The binder covers a largely helical surface of its target, a YraN family protein from Leucobacter, where nonpolar side chains lie among arginines near the end of the chain. Every structure and binding outcome described here is computed, and none has been measured.

Target sequence: MAHNIARDKDSAKPRSLPYAGTVARTKKVARRAQTIGVQGEAIACRYLESLGYNIVERNWRVNAGEIDIIAMQERTAVAVEVKTRSGTGYGPPLEAITYLKALRLRRLLAQWLRTHPERWHSCRVDGIGITLRGNQPPKIEHVEGIS

Starting binder sequence: MKELIEAMKELYEKMKEVAERLGDKELAPAAEMAKEAYEILEEYGEGDEEMYRIGMKIYELLKAKLEEVIRRN

The two are predicted to dock like this:
């Protein structure tokens, strides 16, 4: 039987409120870490939109993993990994994306493409580093094509 | 791509063998990285030049680790 199972999306419900804290963490620390990550993702989305990207997914999750942002740049589907830091973070994100992590992200994007009906001509994985700088505008570093 | 996948499988098997024989604690995790890499490449990698380039890099790094451990022992 041929199948055009169009979407995984209907079966995958987003978890409502992410909380990263364990019993060992204080509620204040867990809430602050979530707020910093939410700020970084929002900044990355606005940055991408200012460049003409169209945001099509945020925090897309399946059993195999998650993608922070999926956006369209014209006909290119772009999976974006966002790293957020507060404090003095001048320079690139603190950790380099490992080659295995890059492979995992590309594999997840392939899964997303298979389950969506839209026409995509190409795809890419990007990284965005966000450094929060107190009263100054955030520093944004965008690496197109992590590979 | 087929050649890379087969090479990665061979590397996985060799790293597991050497890790067991030498009791090496670094090679077992490296072998699992090779396994995850070739499983992804097998399922999703055909026709994807970027996955091929990433996979080649993983292969080179893990092969170098295996050779280092063998040379040291």
């Amino acid at each position: 039987m041929a199948h055009n199972i169009a979407r995984d999306k209907d079966s995958a419900k987003p978890r409502s409120l992410p909380y990263a804290g364990t019993v060992a963490r204080t509620k204040k620390v867990a809430r602050r870490a979530q707020t910093i990550g939410v700020q970084g993702e929002a900044i990355a989305c606005r940055y991408l939109e200012s460049l003409g990207y169209n945001i099509v997914e945020r925090n897309w999750r399946v059993n195999a993993g998650e993608i922070d942002i999926i956006a369209m740049q014209e006909r290119t589907a772009v999976a974006v990994e966002v790293k957020t830091r507060s404090g003095t973070g001048y320079g690139p994100p603190l950790e380099a994306i490992t080659y295995l992590k890059a492979l995992r992200l590309r594999r997840l994007l392939a899964q997303w493409l298979r389950t969506h009906p839209e026409r995509w001509h190409s795809c890419r994985v990007d990284g965005i580093g966000i450094t929060l700088r107190g009263n100054q505008p955030p520093k944004i570093e965008h690496v197109e094509g992590i590979s | 791509m087929k050649e890379l996948i087969e090479a990665m499988k061979e590397l996985y098997e060799k790293m597991k063998e050497v890790a067991e024989r030498l009791g090496d604690k670094e090679l077992a995790p490296a072998a699992e990285m090779a396994k995850e890499a070739y499983e992804i490449l097998e399922e999703y990698g055909e026709g994807d030049e970027e996955m091929y380039r990433i996979g080649m890099k993983i292969y080179e790094l893990l092969k170098a680790k295996l050779e280092e451990v063998i040379r040291r022992n």

The binder has 73 residues, so all higher numbers belong to the target. Its second helix, its third helix and the loop between them face the target's Tyr99, Leu100, Leu103, Arg104, Arg106 and Arg107, and reach the terminal Ser147. Each round mutates the working design, the best binder so far, and is judged against it.

Round 1. What does Glu43→Leu/Tyr44→Lys/Glu50→Arg/Met51→Gln do to the starting binder?

Result: It is predicted to bind more weakly, with no reliable pose. Binder Tyr44 had hydrogen-bonded to target Arg107, while Glu50 and Met51 lay against Arg106. Adding positive charges beside arginines may be unfavorable, but the four mutations cannot be separated.

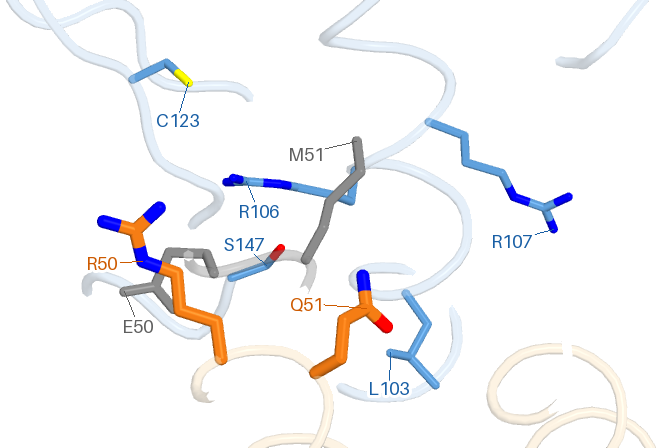
Glu50→Arg and Met51→Gln are shown near target Leu103, Arg106, Arg107 and Ser147, with old side chains gray, new ones orange and target residues blue. Throughout, dashed lines are the polar contacts of just the one model drawn; the discussion ignores those that don't recur across predictions.

Round 2. All four mutations in Ile40→Leu/Met51→Leu/Ile58→Val/Leu61→Val exchange one nonpolar residue for another. How do they fare?

Result: Predicted binding is weaker. Leu40 keeps isoleucine's contacts with target Leu103, Arg104 and Arg107. However, Leu51 retains only Arg106, Val58 retains only Tyr99, and Val61 moves from Tyr99 to Glu95 and Ala96. Binder Asp48 and Glu50 also stop packing against Arg106, so preserving nonpolar character has not preserved the fit.

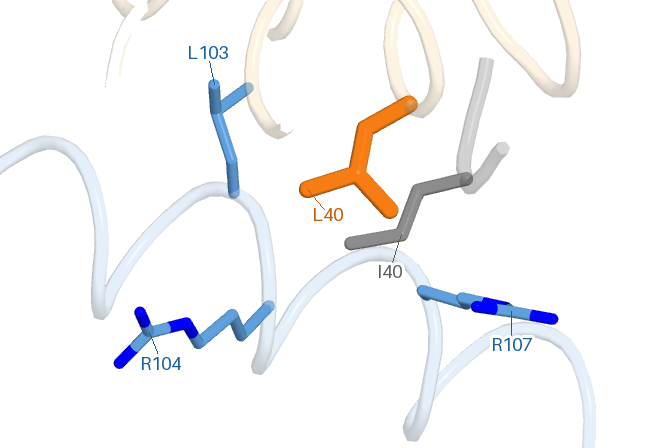
Ile40→Leu is shown with target Leu103, Arg104 and Arg107.

Round 3. What follows from Glu43→Arg/Tyr44→Lys/Arg53→Lys/Ile54→Tyr, spread over both helices?

Result: The variant is predicted to bind much more weakly, and its placement is uncertain. Binder Glu43 and Arg53 only grazed the target, whereas Ile54 nestled among Tyr99, Ala102, Leu103 and Ser147. Tyrosine may be too large there, and losing the ring at 44 could add to the cost.

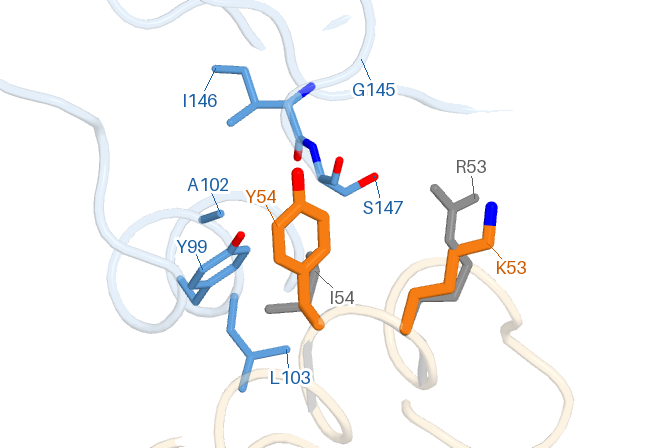
Ile54→Tyr and Arg53→Lys are overlaid on the earlier pose, near target Tyr99, Ala102, Leu103 and Ser147.

Round 4. How does the binder respond to Leu41→Pro/Glu43→Ala/Glu50→Phe/Lys57→Gln?

Result: It is expected to bind more weakly, and no dependable complex emerges. Proline tends to disrupt helices, and here it replaces a leucine touching target Leu103. Phenylalanine at 50 also cannot make glutamate's hydrogen bond to Ser147. Either could contribute.

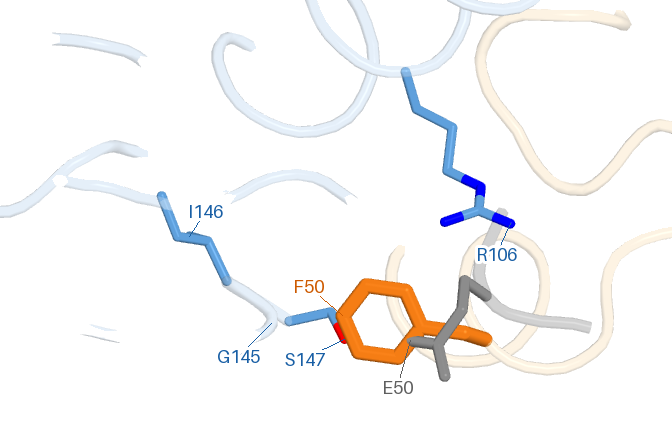
Glu50→Phe is overlaid on the earlier pose beside target Arg106, Ile146 and Ser147.

Round 5. What happens with Met51→Leu alone, early in the third helix?

Result: Much weaker binding is predicted, without a trustworthy pose. Methionine reached across target Leu103, Arg106 and Arg107. The shorter, branched leucine may be unable to span them in this version of the binder, as its contacts in round 2 suggest.

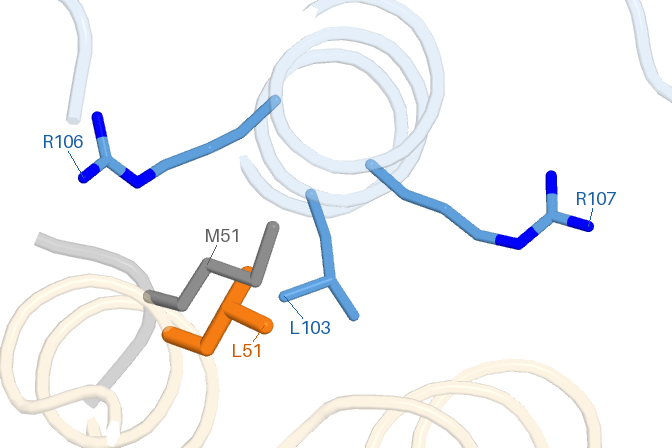
Met51→Leu is shown with target Leu103, Arg106 and Arg107.

Round 6. Glu50→Lys reverses a charge on the third helix. What is the effect?

Result: The variant is predicted to bind about as tightly, and the working design stays. Lysine still rests against target Arg106, but brings a like charge close to it and lacks the hydrogen bond to Ser147. Glutamate's charge therefore seems to contribute little at this stage.

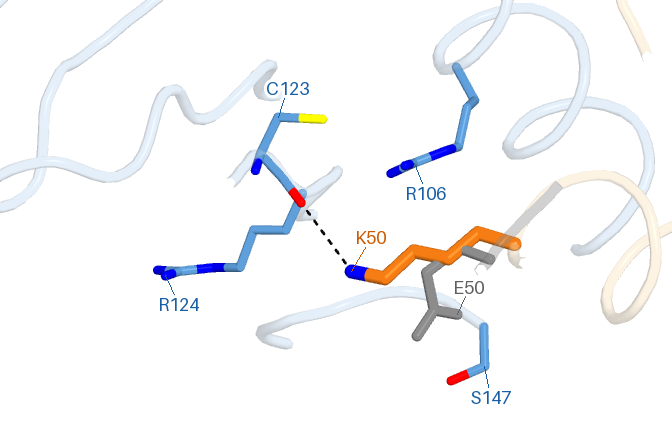
Glu50→Lys is shown near target Arg106, Arg124 and Ser147.

Round 7. How does Leu41→Phe, in the second helix, compare?

Result: It is predicted to bind more weakly, with an unresolved position on the target. Leucine's only target partner was Leu103. A rigid ring might crowd that contact or disturb the binder's own packing.

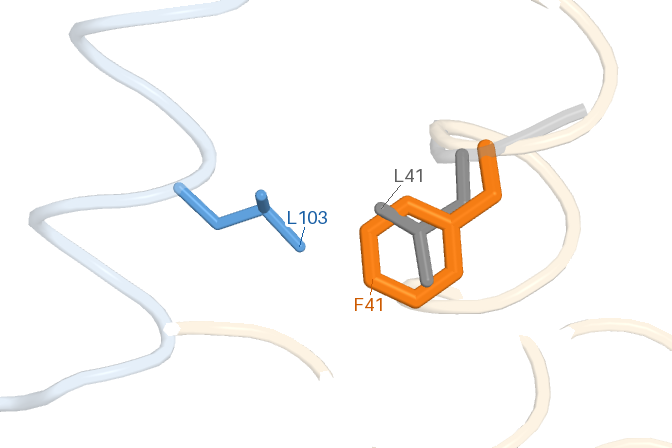
Leu41→Phe is overlaid on the earlier pose next to target Leu103.

Round 8. What comes of the smaller side chain in Met51→Val?

Result: Binding is modelled as weaker. Valine only brushes target Leu103 and Arg106 and no longer reaches Arg107, while binder Asp48 loses its packing against Arg106. As with leucine, shorter reach is a plausible cause, although it does not explain why leucine fared worse still.

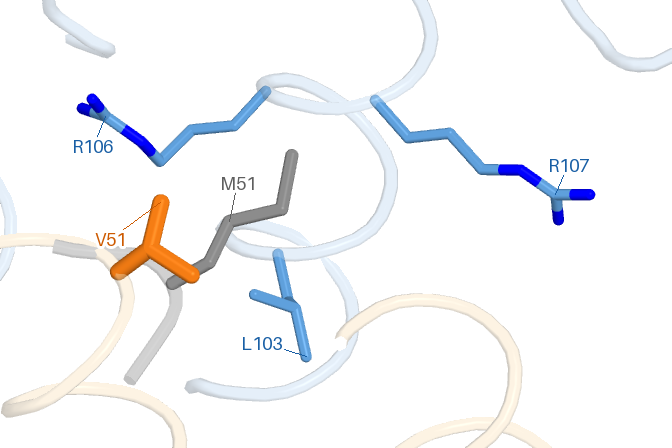
Met51→Val is shown with target Leu103, Arg106 and Arg107.

Round 9. Ile40→Ala trims a second-helix side chain to a methyl group. How does it fare?

Result: The binder is expected to hold more weakly, and its pose is in doubt. Isoleucine lay against target Leu103, Arg104 and Arg107. Arginine's carbon stem offers a surface for nonpolar packing, and alanine is probably too small to use it.

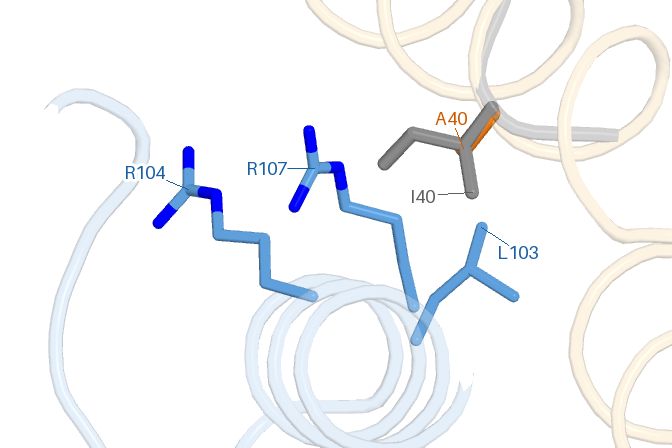
Ile40→Ala is overlaid on the earlier pose with target Leu103, Arg104 and Arg107.

Round 10. What does Ile40→Leu/Leu41→Lys/Tyr44→Trp/Arg53→Lys bring?

Result: Predicted binding is far weaker, with no convincing placement. Lys41 puts a charge where leucine met target Leu103, and Trp44 needs more room than the tyrosine lying along Arg107, Ala110 and Arg114. Both are suspects, though neither is tested alone.

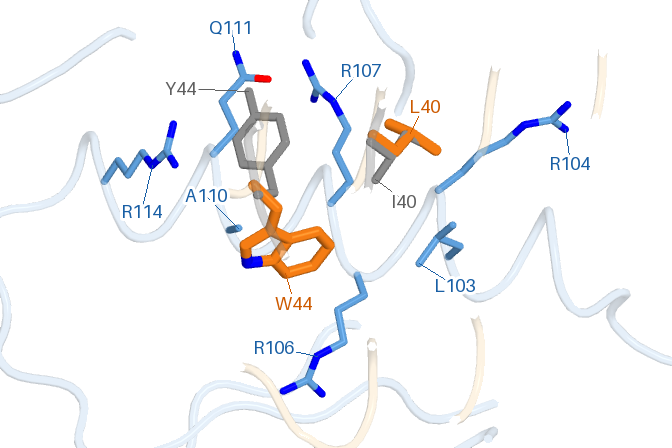
Tyr44→Trp and Ile40→Leu are overlaid on the earlier pose near target Leu103, Arg107, Ala110 and Arg114.

Round 11. And what of Glu43→Leu/Tyr44→Met/Lys57→Arg/Ile58→Lys?

Result: This combination is predicted to bind much more weakly, and the complex is poorly defined. Methionine cannot reproduce binder Tyr44's hydrogen bond to target Arg107. Lys58 introduces a charge where isoleucine touched Tyr99, Leu100 and Leu103, a surface likely to suit it poorly.

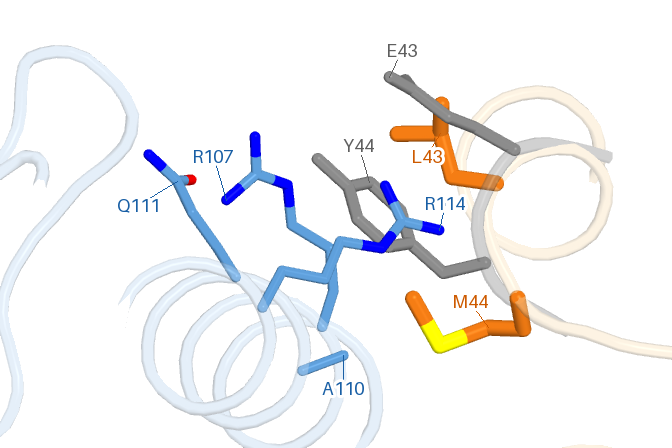
Tyr44→Met and Glu43→Leu are overlaid on the earlier pose near target Arg107, Ala110 and Arg114.

Round 12. Met33→Phe/Asp48→Ala/Glu50→Gln/Arg53→Tyr alters both helices and the loop. What is the outcome?

Result: Far weaker binding is expected, and no pose can be trusted. Alanine removes the salt bridge from binder Asp48 to target Arg106, and Phe33 puts a ring where flexible methionine met Leu100. The lost bridge is a reasonable explanation, but is not isolated.

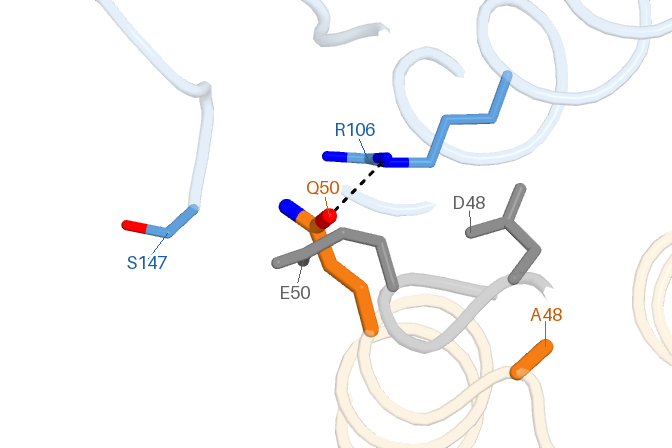
Glu50→Gln and Asp48→Ala are shown with target Arg106 and Ser147.

Round 13. What does Ile58→Ala do, midway along the third helix?

Result: The variant is predicted to bind more tightly and becomes the working design. Isoleucine touched target Tyr99, Leu100 and Leu103, while alanine just skims Tyr99. Elsewhere, binder Met33 gains Ile97, Leu61 gains Glu95, and Glu50 forms a salt bridge with Arg106. Removing bulk may let the helices settle differently, and alanine also favors helical structure.

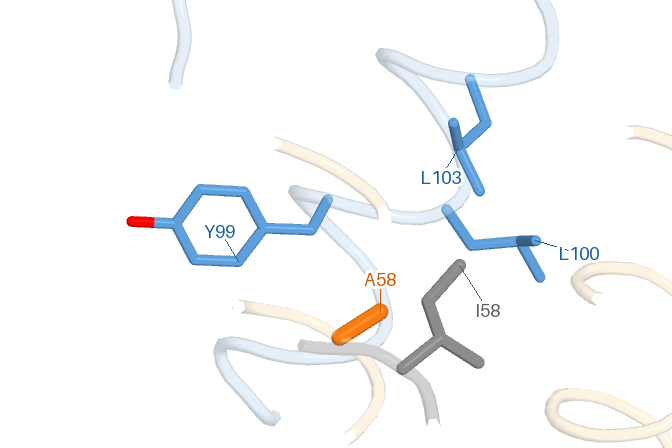
Ile58→Ala is shown with target Tyr99, Leu100 and Leu103.

Round 14. With Ala58 in place, how does Met33→Glu/Glu50→Gln/Met51→Leu/Lys57→Arg fare?

Result: It is predicted to bind much more tightly, and all four mutations carry forward. Gln50 gives up the salt bridge to target Arg106, but hydrogen-bonds to the backbone of Val125 and Ile146 and packs against Val125 and Gly145. Its amide can both donate and accept hydrogen bonds, which suits exposed backbone.

Binder Glu33 keeps Leu100, loses Ile97 and hydrogen-bonds to Tyr99. Leu51 touches only Arg106, and Arg57 has no lasting contact. Glu36 adds a salt bridge to Arg107, and Ile54 reaches Ile146. No single mutation can take the credit. Leu51 was costly alone, and Gln50 appeared in the unsuccessful round 12, so their value probably depends on their neighbors.

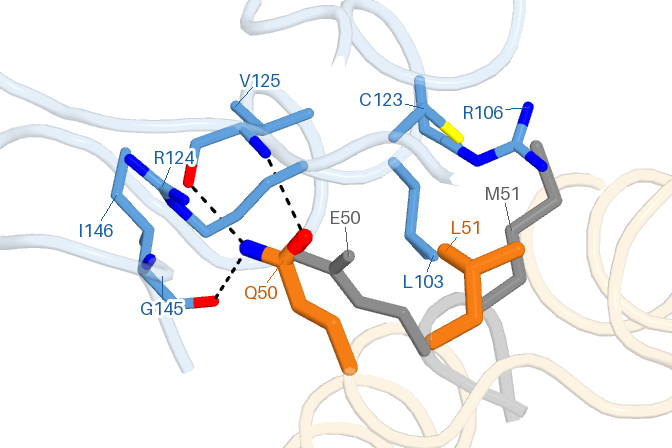
Glu50→Gln and Met51→Leu are shown near target Leu103, Arg106, Val125, Gly145 and Ile146.

Round 15. What is the effect of Glu36→Ala in the second helix?

Result: Weaker binding is predicted. Glutamate formed salt bridges with target Arg104 and Arg107 and packed against Leu100. Alanine keeps only a glancing contact with Arg107, which suggests that the acid's charge and reach are useful here.

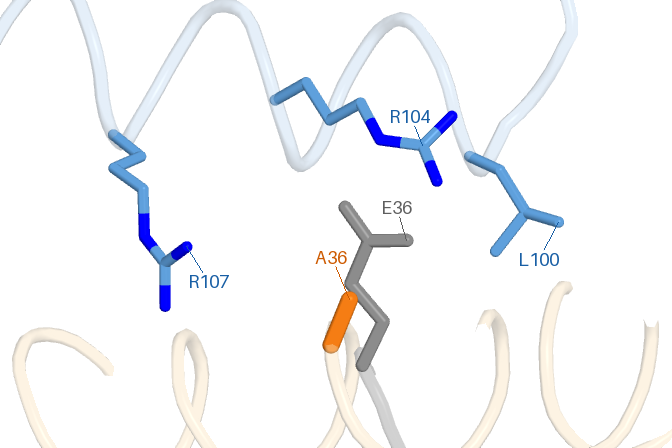
Glu36→Ala is shown with target Leu100, Arg104 and Arg107.

Round 16. How does the third helix respond to Gln50→Pro/Ile54→Leu/Ala58→Val/Leu62→Phe?

Result: The design is expected to bind much more weakly. Pro50 loses glutamine's hydrogen bonds to the target backbone, Leu54 loses Ile146, and Phe62 gives up leucine's contact with Tyr99. Val58 gains Leu103, but binder Glu36 loses its bridge to Arg107. The missing backbone bonds are a likely part of the cost.

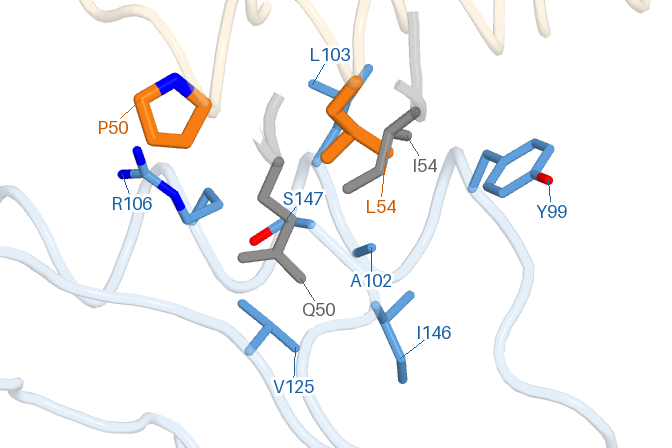
Ile54→Leu and Gln50→Pro are shown near target Tyr99, Leu103, Arg106, Val125 and Ile146.

Round 17. What happens when Ile40→Phe introduces a ring?

Result: Predicted binding is much weaker, and the pose is unreliable. Isoleucine sat against target Leu103 and Arg107, where phenylalanine may not fit. Together with the alanine result, this points to a space for a medium-sized side chain.

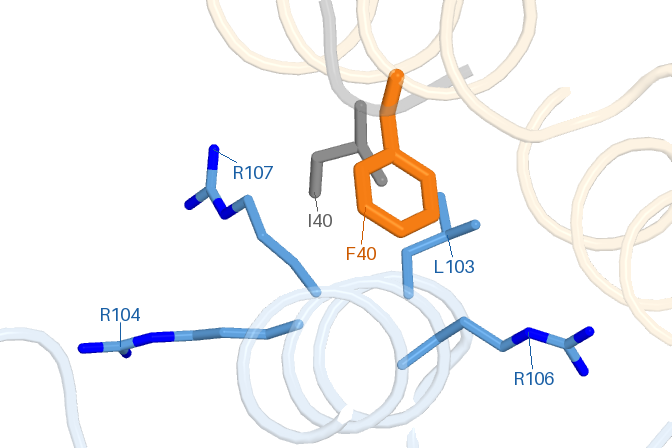
Ile40→Phe is shown with target Leu103, Arg104, Arg106 and Arg107.

Round 18. How does Ile54→Trp fare in the third helix?

Result: It is predicted to bind far more weakly, with no credible placement. Isoleucine was surrounded by target Tyr99, Ala102, Leu103, Ile146 and Ser147. Tryptophan probably overfills this hollow, as tyrosine may have in round 3.

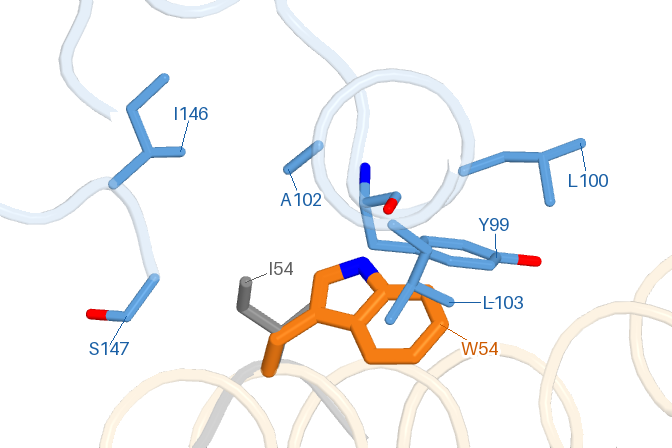
Ile54→Trp is overlaid on the earlier pose among target Tyr99, Ala102, Leu103, Ile146 and Ser147.

Round 19. What does Leu62→Phe do on its own?

Result: The variant is predicted to bind more tightly and becomes the working design. Leucine touched target Tyr99, yet phenylalanine makes no steady target contact. Binder Arg57 now packs against Tyr99 and hydrogen-bonds to it, while Glu33 loses its hydrogen bond and Ala58 its packing there. Ile40 regains Arg104. The benefit seems indirect, perhaps arising from packing within the binder, and the contacts do not settle its cause.

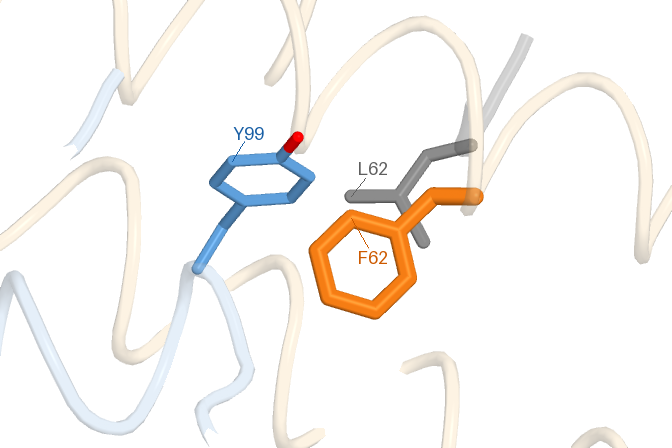
Leu62→Phe is shown with target Tyr99.

The best design overall carries Met33→Glu/Glu50→Gln/Met51→Leu/Lys57→Arg/Ile58→Ala/Leu62→Phe. It is predicted to bind much more tightly than the starting binder, with a confidently modelled interface.

Final binder sequence: MKELIEAMKELYEKMKEVAERLGDKELAPAAEEAKEAYEILEEYGEGDEQLYRIGMRAYELFKAKLEEVIRRN

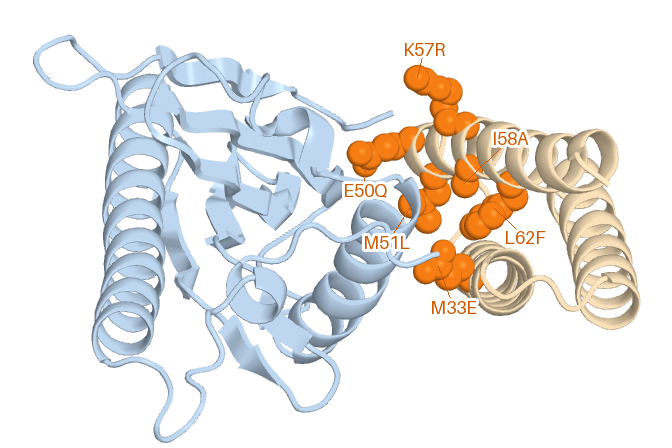
The whole final complex is shown with the target pale blue, the binder pale orange and the side chains that differ from the start as orange spheres.

Against this target, the predictions favor medium-sized nonpolar side chains at binder positions 40 and 54, around target Leu103, and an acid at 36 to pair with Arg104 and Arg107. They also favor a small residue at 58 and phenylalanine at 62. With support only from combined mutations, they favor keeping Tyr44 against Arg107 and Asp48 beside Arg106, and placing glutamine at 50 to meet the backbone of Val125 and Ile146. Binder Arg57 and Leu61 cover Tyr99, and Glu33 rests on Leu100.

The predictions disfavor rings at 40, 41 and 54 and alanine at 36 or 40. Proline in the contacting helices and lysine against the nonpolar patch appear only in combinations predicted to bind more weakly. Position 51 depends on context: shortening methionine is unfavorable in the starting binder, although leucine is accommodated alongside the later mutations.